Editing an antibody against a YchJ-like protein

The surface covered by this antibody spanned a loop, several strands and a neighbouring helical patch rich in aromatic side chains. It belonged to a YchJ-like middle NTF2-like domain-containing protein from Gammaproteobacteria, and the sequence used may be just one domain. Every structure and outcome here was computed, and none was measured.

Target sequence: MLKEVYCPCTQERLYHNCCQPYHNYTKRPNSAEQLMRSRYSAYALNLIDYIIKTWDPSTCPHFSTNKTHNTQWVKLIINRSWENKATHEAFVDFDAFYEQEGQMHRMHEISRFTKKDGGWLYLDGKVS

Starting antibody Fv: VH: EVQLVQSGAEVKKPGESLKISCKGSGYDFLNSRVGWVRQMPGKGLEWMGVILPGTDATRYSPSFQGQVTISADKSISTAYLQWSSLKASDTAMYYCARLPLVPSFGFPYDEEEVWGKGTTVTVSS VL: QSVLTQPPSASGTPGQRVTISCSGSSSFDIFIDLYWYQQLPGTAPKLFIYRGDERPSGVPDRFSGSKSGTSASLAISGLRSEDEADYYCAARPFSSGLGVFGTGTKVTVL

This is the structural model for those sequences.
Amino acid sequence: MLKEVYCPCTQERLYHNCCQPYHNYTKRPNSAEQLMRSRYSAYALNLIDYIIKTWDPSTCPHFSTNKTHNTQWVKLIINRSWENKATHEAFVDFDAFYEQEGQMHRMHEISRFTKKDGGWLYLDGKVS
Amino acid sequence: EVQLVQSGAEVKKPGESLKISCKGSGYDFLNSRVGWVRQMPGKGLEWMGVILPGTDATRYSPSFQGQVTISADKSISTAYLQWSSLKASDTAMYYCARLPLVPSFGFPYDEEEVWGKGTTVTVSS
Amino acid sequence: QSVLTQPPSASGTPGQRVTISCSGSSSFDIFIDLYWYQQLPGTAPKLFIYRGDERPSGVPDRFSGSKSGTSASLAISGLRSEDEADYYCAARPFSSGLGVFGTGTKVTVL
């Protein structure tokens, strides 16, 4: 059993001490940055249930029963995060890196999150 | 060949109910939004509301909240716009539009936006 | 309260460049996209510009969009008689897909 695996969202913390408690539903993220990191790790680990459960229903895609996301995410850099308490919104500016056909690619997103009775949810993002 | 086929023209009296339809084909109905737009005679365009059929989530523009109901039947890829009691001021052309999902992590941008040909609704006293 | 103001009309002769402005009352949020629609008489609107300056497949490159501050612009180069239509700008928030249409501009080809 591989017990000592770094969390996909960082190369500084082991998974069981980083995102696993969120993925096991034993803890809830208490900031948009924590949620964003846990969702990135869920994408890297293909944890579709967690991705759906943390997505605002108004923008959530339908995940087909026979499809998995196969993007090989290799690195995450969070540039900044901030909150607008008046609107109950928060934002995370990040770069994510993936490998495709032997080449590394960069995706930039400023993600927006909403806070509701059940905690933070991903709403949408400006991707570039 | 993305297509939206809207139901036919309606002539109604004030107080009557009405449900008009928008049937989509040639795309993944569950992974698109359907928006409804009103155009009163000689006037501009107004967004009324939007539904995401995959989650049944709906949003209404403030002036239409409580005035209409937007729904979808996933089994036949059809969205609906419904009034419980029509007014003369509901006389207008009503368009549906297939709108792509918002771009997000893991879901690349989809630029395709397609409109139905419209349903004329006339409400006369 | 959000209003997108357009001139009521614009005109040109065939071959000319026509520019239509679209002015908002406040700066656009980064989670709001700008769109331009052409509506020929008696037909549904058709998307001509999205994300401020991009064209869907099948829209001629003589149509171009730009954005600066609280305003946007549609330019039609090489004006043709088939360009005679109503043109609407729109600002749409990402999450809802709802937004506001501009007041509309009737383009006449002289």
């Amino acid at each position: 059993m591989l017990k000592e695996v770094y969390c996909p969202c960082t190369q500084e913390r082991l998974y069981h001490n980083c995102c696993q408690p969120y993925h096991n539903y034993t803890k809830r993220p208490n900031s948009a940055e924590q949620l964003m990191r846990s969702r990135y790790s869920a994408y890297a680990l293909n944890l579709i249930d967690y991705i759906i459960k943390t997505w605002d229903p108004s923008t959530c895609p339908h995940f087909s029963t026979n499809k998995t996301h196969n993007t090989q995410w290799v690195k995450l850099i969070i540039n900044r995060s901030w909150e607008n308490k008046a609107t109950h919104e928060a934002f995370v500016d990040f770069d994510a890196f993936y490998e495709q056909e032997g080449q590394m690619h960069r995706m930039h997103e400023i993600s927006r999150f909403t806070k509701k009775d059940g905690g933070w949810l991903y709403l949408d993002g400006k991707v570039s | 060949e993305v297509q939206l086929v809207q139901s036919g023209a309606e002539v109604k009296k004030p107080g009557e109910s009405l449900k008009i339809s928008c049937k989509g084909s040639g795309y993944d109905f569950l992974n698109s939004r359907v928006g409804w737009v009103r155009q009163m005679p000689g006037k501009g365009l107004e967004w009324m509301g939007v539904i995401l059929p995959g989650t049944d989530a709906t949003r209404y523009s403030p002036s239409f909240q409580g005035q209409v109901t937007i729904s979808a039947d996933k089994s036949i890829s059809t969205a609906y716009l419904q009034w419980s009691s029509l007014k003369a001021s509901d006389t207008a052309m009503y368009y549906c539009a297939r709108l792509p999902l918002v771009p997000s992590f893991g879901f690349p941008y989809d630029e395709e936006e397609v409109w139905g040909k419209g349903t004329t609704v006339t409400v006369s006293s | 309260q959000s209003v997108l103001t357009q001139p009521p009309s614009a005109s040109g002769t065939p071959g000319q460049r026509v520019t239509i402005s679209c002015s908002g009352s406040s700066s656009f949020d980064i989670f709001i996209d700008l769109y331009w629609y052409q509506q020929l008489p008696g037909t549904a609107p058709k998307l001509f510009i999205y994300r401020g300056d991009e064209r869907p497949s099948g829209v001629p490159d003589r149509f171009s969009g730009s954005k600066s501050g609280t305003s946007a612009s549609l330019a039609i180069s090489g004006l043709r008689s088939e360009d005679e239509a109503d043109y609407y700008c729109a600002a749409r928030p990402f999450s809802s897909g709802l937004g506001v249409f501009g007041t509309g501009t009737k383009v006449t080809v002289l």

Numbering runs sequentially along each chain rather than following an antibody scheme. At the start, the heavy-chain CDR-H1 and CDR-H2 loops lay along the target loop from Asp56 to His62, CDR-H3 reached into the aromatic patch, and the light chain covered the strands around target Ile110 and Gly125. Each candidate was made from, and compared with, the best design so far, called the template.

Binding after the paired edits of heavy-chain Leu101 to Ile and Phe105 to Leu was predicted to be far weaker. In CDR-H3, Leu101 had rested on target Pro61, while Phe105 had nestled among target Tyr40, Tyr43, Trp73, Phe94, Ala96 and Met107. The candidate could not be placed on the target with confidence. Leucine may fill that aromatic pocket poorly, but the two edits could not be judged separately. Neither was kept.

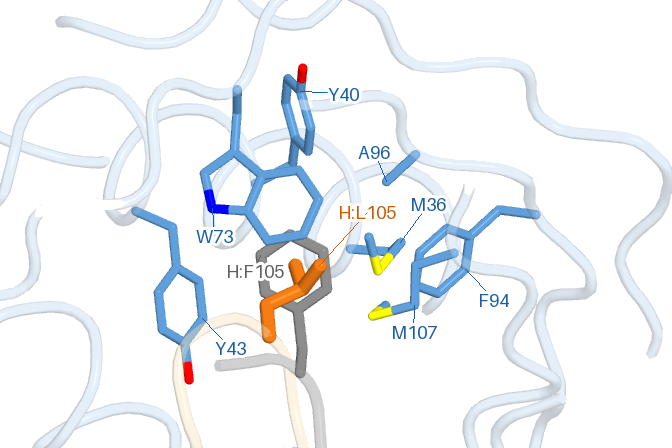
Heavy-chain Phe105 to Leu near target Tyr40, Tyr43, Trp73 and Phe94, with the old side chain gray, the new one orange and target residues blue. Only one of the repeated predictions is pictured each time, with dashes for its possible hydrogen bonds; the description keeps to bonds found in a majority of the models.

With heavy-chain Gly106 to Phe and light-chain Phe94 to Thr, the antibody was predicted to bind more tightly. The CDR-H3 glycine had only grazed the target, whereas the new ring lay against target Tyr43 and Trp73. In CDR-L3, threonine traded packing along target Asp124 to Lys126 for a hydrogen bond to Asp124, which light-chain Phe31 now also touched. Either edit could have helped, and both entered the template.

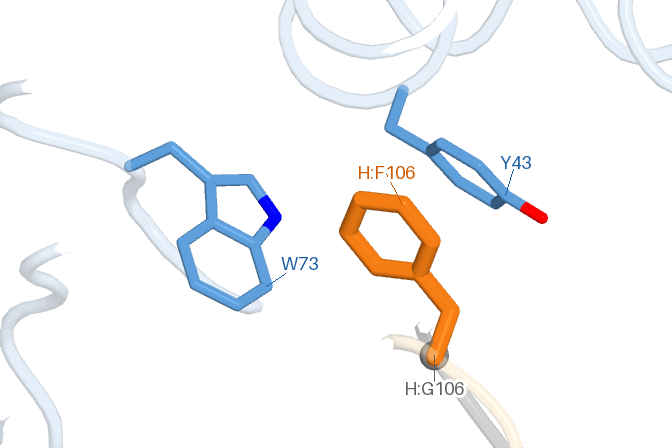
Heavy-chain Gly106 to Phe beside target Tyr43 and Trp73.

The candidate with heavy-chain Phe107 to Tyr and light-chain Phe31 to Pro was a far weaker predicted binder than the template. Tyrosine in CDR-H3 kept target Pro61 but lost Phe63. The CDR-L1 phenylalanine had spread over target Phe91, Ile110, Arg112, Asp124 and Gly125, while proline merely brushed Lys126. The antibody shifted, making some new contacts but breaking light-chain bonds to target Asp124 and Lys126. Losing the broad light-chain ring was a plausible cause, though it was not isolated. Both edits were dropped.

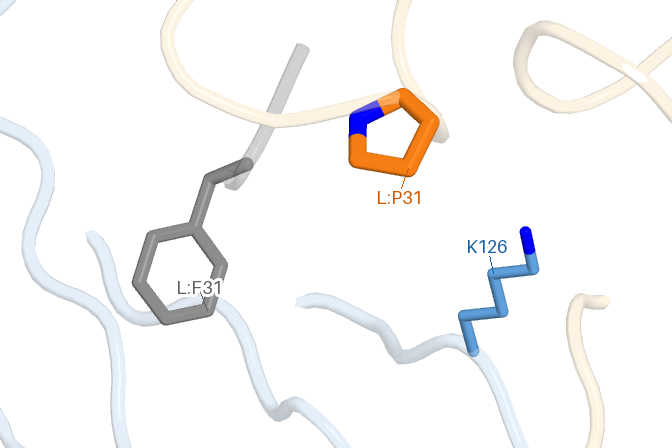
Light-chain Phe31 to Pro near target Lys126, with the old binder laid onto the new pose.

For light-chain Thr94 to Ser, predicted binding was essentially unchanged. Threonine had hydrogen-bonded to target Asp124, and serine, which has the hydroxyl but lacks the methyl, made only a glancing contact. That bond apparently contributed little by itself, and threonine stayed.

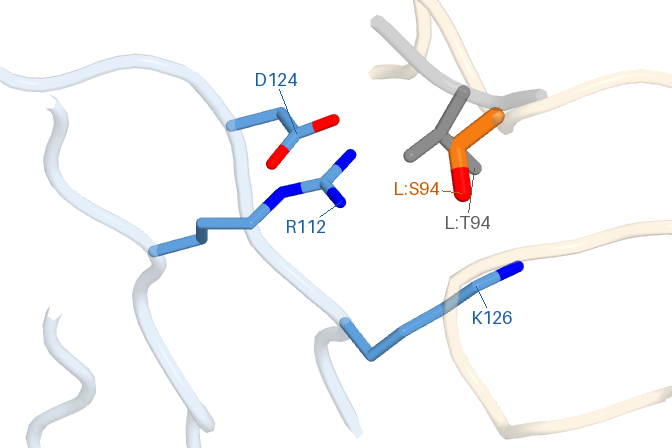
Light-chain Thr94 to Ser beside target Arg112, Asp124 and Lys126.

Modelled binding after heavy-chain Ala57 to Val was stronger. Both side chains sat against target Pro57 and Ser58 from CDR-H2, and with valine, heavy-chain Arg33 gained a hydrogen bond to the backbone of target Ser58. The extra nonpolar bulk may have fitted more snugly against the proline ring. Valine joined the template.

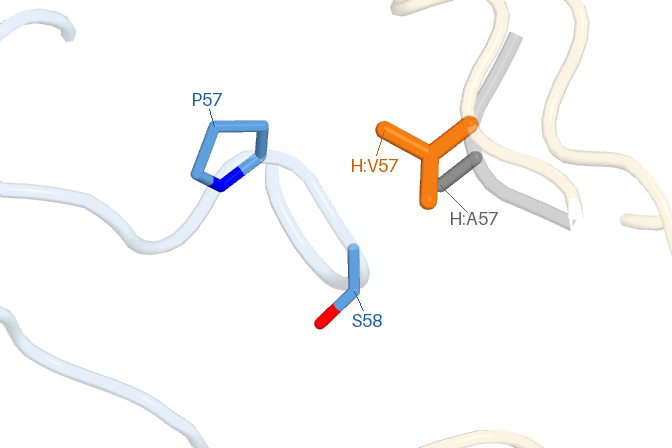
Heavy-chain Ala57 to Val beside target Pro57 and Ser58.

When light-chain Thr94 to Ser was tried on this updated template, the antibody was expected to bind about as before. This time serine preserved the hydrogen bond to target Asp124. Similar outcomes with and without the bond suggested a tolerant position, and threonine again remained.

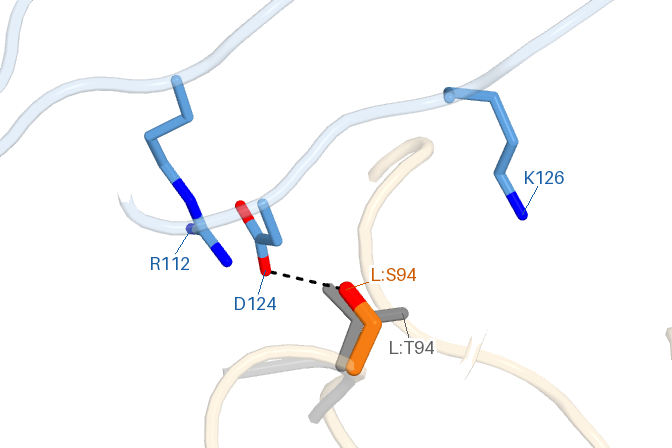
Light-chain Thr94 to Ser on the updated template, with target Arg112, Asp124 and Lys126.

The heavy-chain Arg59 to Glu candidate was a weaker predicted binder than the template. The CDR-H2 arginine had hydrogen-bonded to target Ser58, which glutamate scarcely reached, and the bond from heavy-chain Arg33 to that serine's backbone also disappeared. A shorter, negatively charged side chain probably suited this spot less well, particularly with target Asp56 nearby. Arginine was retained.

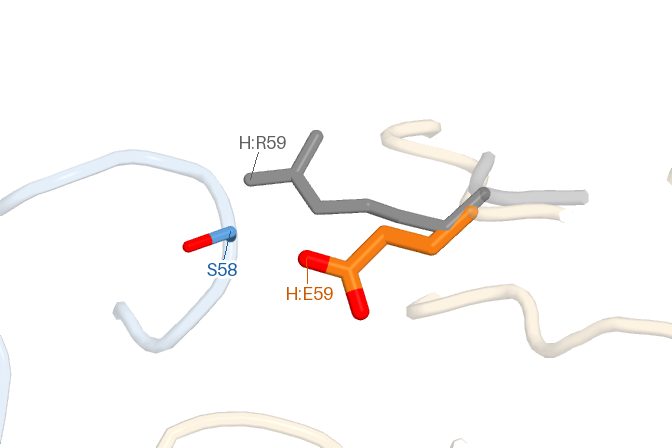
Heavy-chain Arg59 to Glu near target Ser58.

For heavy-chain Arg59 to Ala, the prediction was much weaker binding. The hydrogen bond to target Ser58 vanished, and alanine found no lasting contact. Since a neutral stub fared worse than glutamate, charge repulsion alone could not explain both results. The position seemed to reward length and polarity, and arginine stayed.

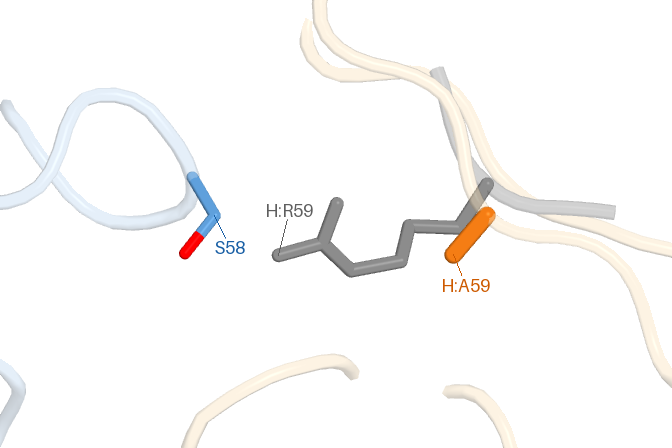
Heavy-chain Arg59 to Ala near target Ser58.

Computed binding after heavy-chain Pro103 to Arg was about the same. The CDR-H3 proline had skimmed target Gly125 and Val127, and arginine added only a faint touch on Tyr122. Heavy-chain Leu101 picked up target Thr59, while heavy-chain Phe105 lost target Ala96. Neither proline nor arginine engaged the target much, which may explain the indifference. The template kept proline.

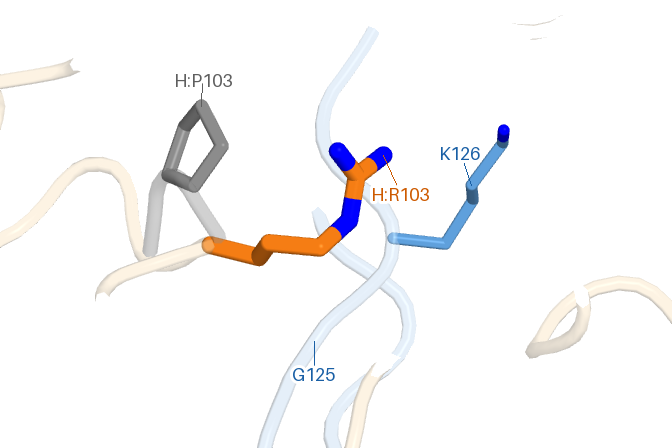
Heavy-chain Pro103 to Arg near target Gly125 and Lys126.

With light-chain Ser95 to Arg, the antibody was predicted to bind more loosely. This CDR-L3 position kept its packing on target Leu123 and its backbone hydrogen bond to Asp124, and it added a salt bridge to Glu89. Across the interface, heavy-chain Arg33 lost its bond to target Ser58. The contacts did not clearly explain the decline, although exposed salt bridges often barely repay the cost of shedding water. The edit was discarded.

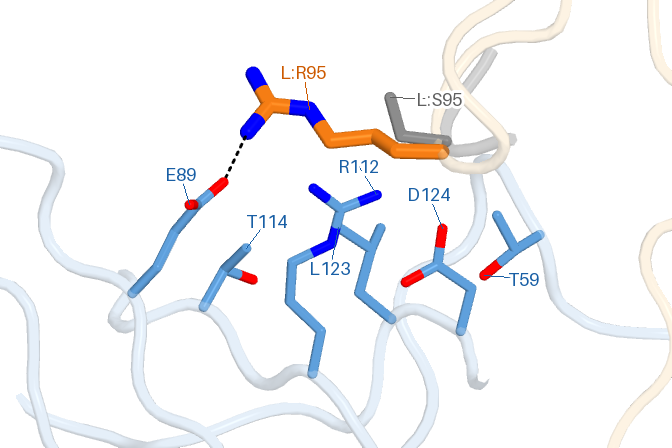
Light-chain Ser95 to Arg near target Glu89, Arg112, Leu123 and Asp124.

The heavy-chain Val102 to Thr candidate was a stronger predicted binder than the template. Both residues only grazed target Gly125, and the gains appeared farther along CDR-H3. Heavy-chain Phe105 recovered a backbone hydrogen bond to target Tyr43, and heavy-chain Phe106 added contacts with target Arg39 and Ile51. Threonine resembles valine in shape but carries a hydroxyl, which may have helped the loop seat its rings. It was carried forward.

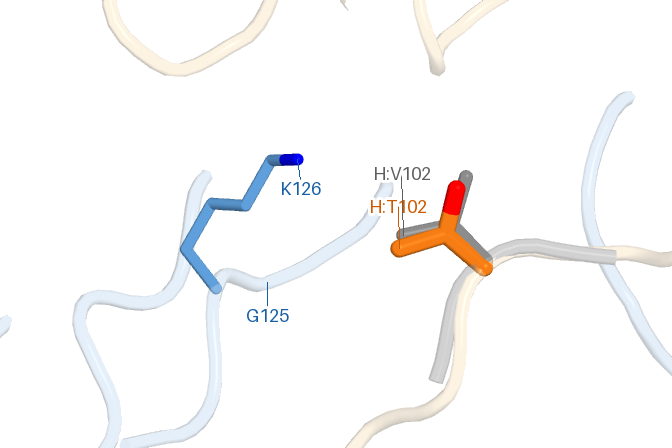
Heavy-chain Val102 to Thr near target Gly125 and Lys126.

For heavy-chain Phe106 to Gly, predicted binding weakened. By now the ring was surrounded by target Met36, Arg39, Tyr43, Ile51, Trp55 and Tyr122, and glycine left only a trace of contact with Tyr43. This reversal isolated one half of the earlier paired edit and showed that phenylalanine contributed in this template, probably by filling a largely hydrophobic hollow. The ring stayed.

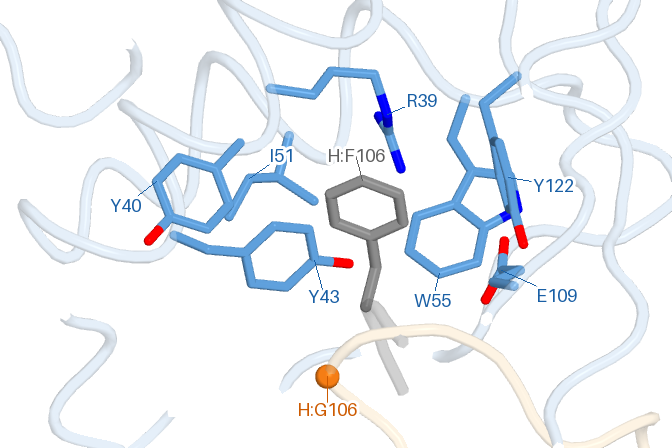
Heavy-chain Phe106 to Gly among target Arg39, Tyr43, Ile51, Trp55 and Tyr122.

Binding after heavy-chain Thr55 to Lys and Phe107 to Trp was predicted to be about the same. In CDR-H2, lysine gave up a hydrogen bond to the backbone of target Pro57 but lay against Pro57 and Cys60. Tryptophan kept target Pro61 and Phe63 and reached Lys67, while heavy-chain Arg33 and Val57 lost contacts with the target loop. The edits may each have been neutral or may have cancelled out, and neither was adopted.

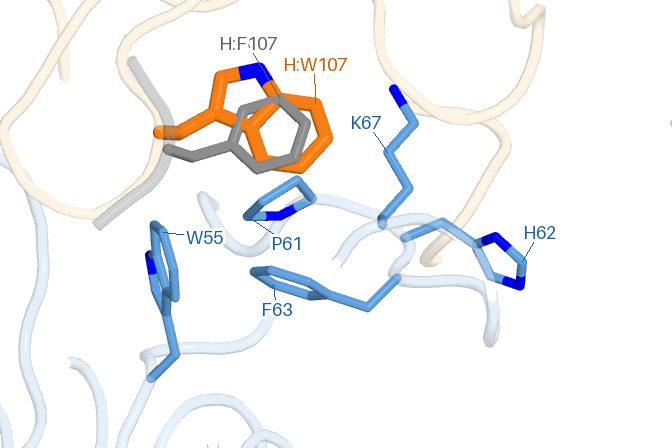
Heavy-chain Phe107 to Trp near target Trp55, Pro61, His62, Phe63 and Lys67.

With heavy-chain Thr102 to Ile, the antibody was expected to bind far more loosely. Isoleucine touched target Gly125 as lightly as threonine had, but heavy-chain Phe105 lost its packing on target Tyr40 and Tyr43, along with the hydrogen bond to Tyr43. Gains at target Ser58 and Trp73 did not compensate. Taken with valine, this suggested that a small polar residue positioned the loop better than a hydrophobic one. Threonine was kept.

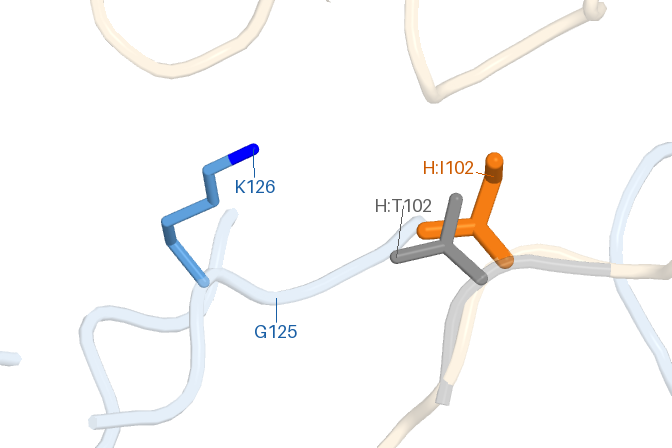
Heavy-chain Thr102 to Ile near target Gly125 and Lys126.

The heavy-chain Asp28 to Leu candidate was no different from the template in predicted binding. The CDR-H1 aspartate had just brushed target His62, and leucine made no consistent contact. At the rim of the interface, a hydrophobic side chain apparently had nothing to bury against, so aspartate remained.

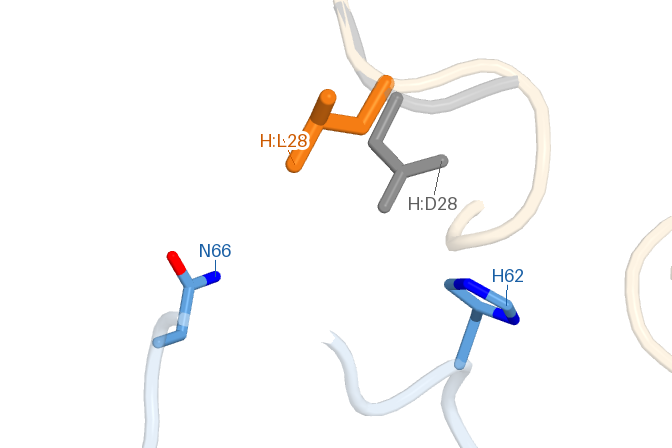
Heavy-chain Asp28 to Leu near target His62 and Asn66.

For light-chain Thr94 to His, predicted binding was roughly unchanged. Histidine rested on target Asp124 and hydrogen-bonded to the backbone of Gly125 instead. Light-chain Phe31 and Asp33 lost hold of target Lys126, and heavy-chain Phe105 lost its bond to target Tyr43, so those contacts were apparently not decisive alone. The position had accepted another polar residue, but threonine stayed.

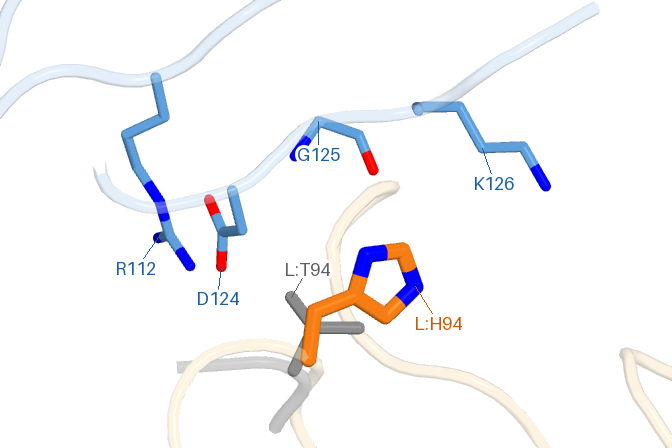
Light-chain Thr94 to His beside target Arg112, Asp124, Gly125 and Lys126.

The best design carried heavy-chain Ala57 to Val, Val102 to Thr and Gly106 to Phe, plus light-chain Phe94 to Thr. It was predicted to bind far better than the starting antibody, with a confidently modelled interface.

Final antibody Fv: VH: EVQLVQSGAEVKKPGESLKISCKGSGYDFLNSRVGWVRQMPGKGLEWMGVILPGTDVTRYSPSFQGQVTISADKSISTAYLQWSSLKASDTAMYYCARLPLTPSFFFPYDEEEVWGKGTTVTVSS VL: QSVLTQPPSASGTPGQRVTISCSGSSSFDIFIDLYWYQQLPGTAPKLFIYRGDERPSGVPDRFSGSKSGTSASLAISGLRSEDEADYYCAARPTSSGLGVFGTGTKVTVL

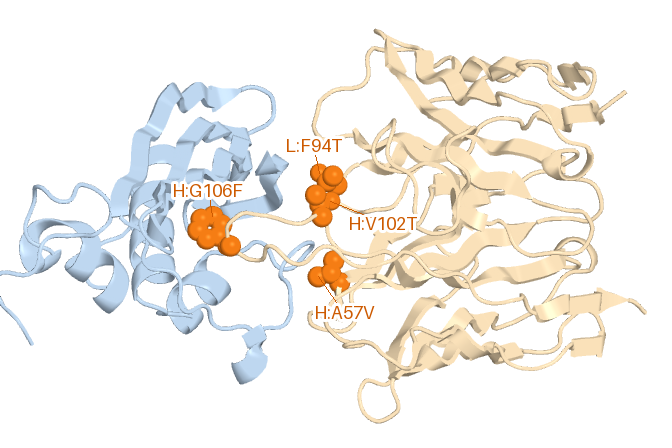
The whole final complex, with the target pale blue, the antibody pale orange and side chains that differ from the start as orange spheres.

The predictions favored aromatic rings at heavy-chain 105 and 106, filling the pockets around target Tyr43, supported by a small polar threonine at heavy-chain 102. Along the target loop, they favored valine at heavy-chain 57 and arginine at heavy-chain 59, although that arginine had no steady contact in the final model. Phenylalanines at heavy-chain 107 and light-chain 31 covered target Pro61 and the strands near Ile110, respectively. Their importance, like that of heavy-chain Phe105, was inferred from contacts and paired edits. Light-chain 94 accepted several polar residues, and the edits at heavy-chain 28 and 103 made little difference.

The predictions argued against removing the central rings, shortening heavy-chain Arg59, putting a larger hydrophobic residue at heavy-chain 102, or placing arginine at light-chain 95. Above all, they favored well-seated aromatic side chains, held by a loop whose supporting residues could matter even when they hardly touched the target.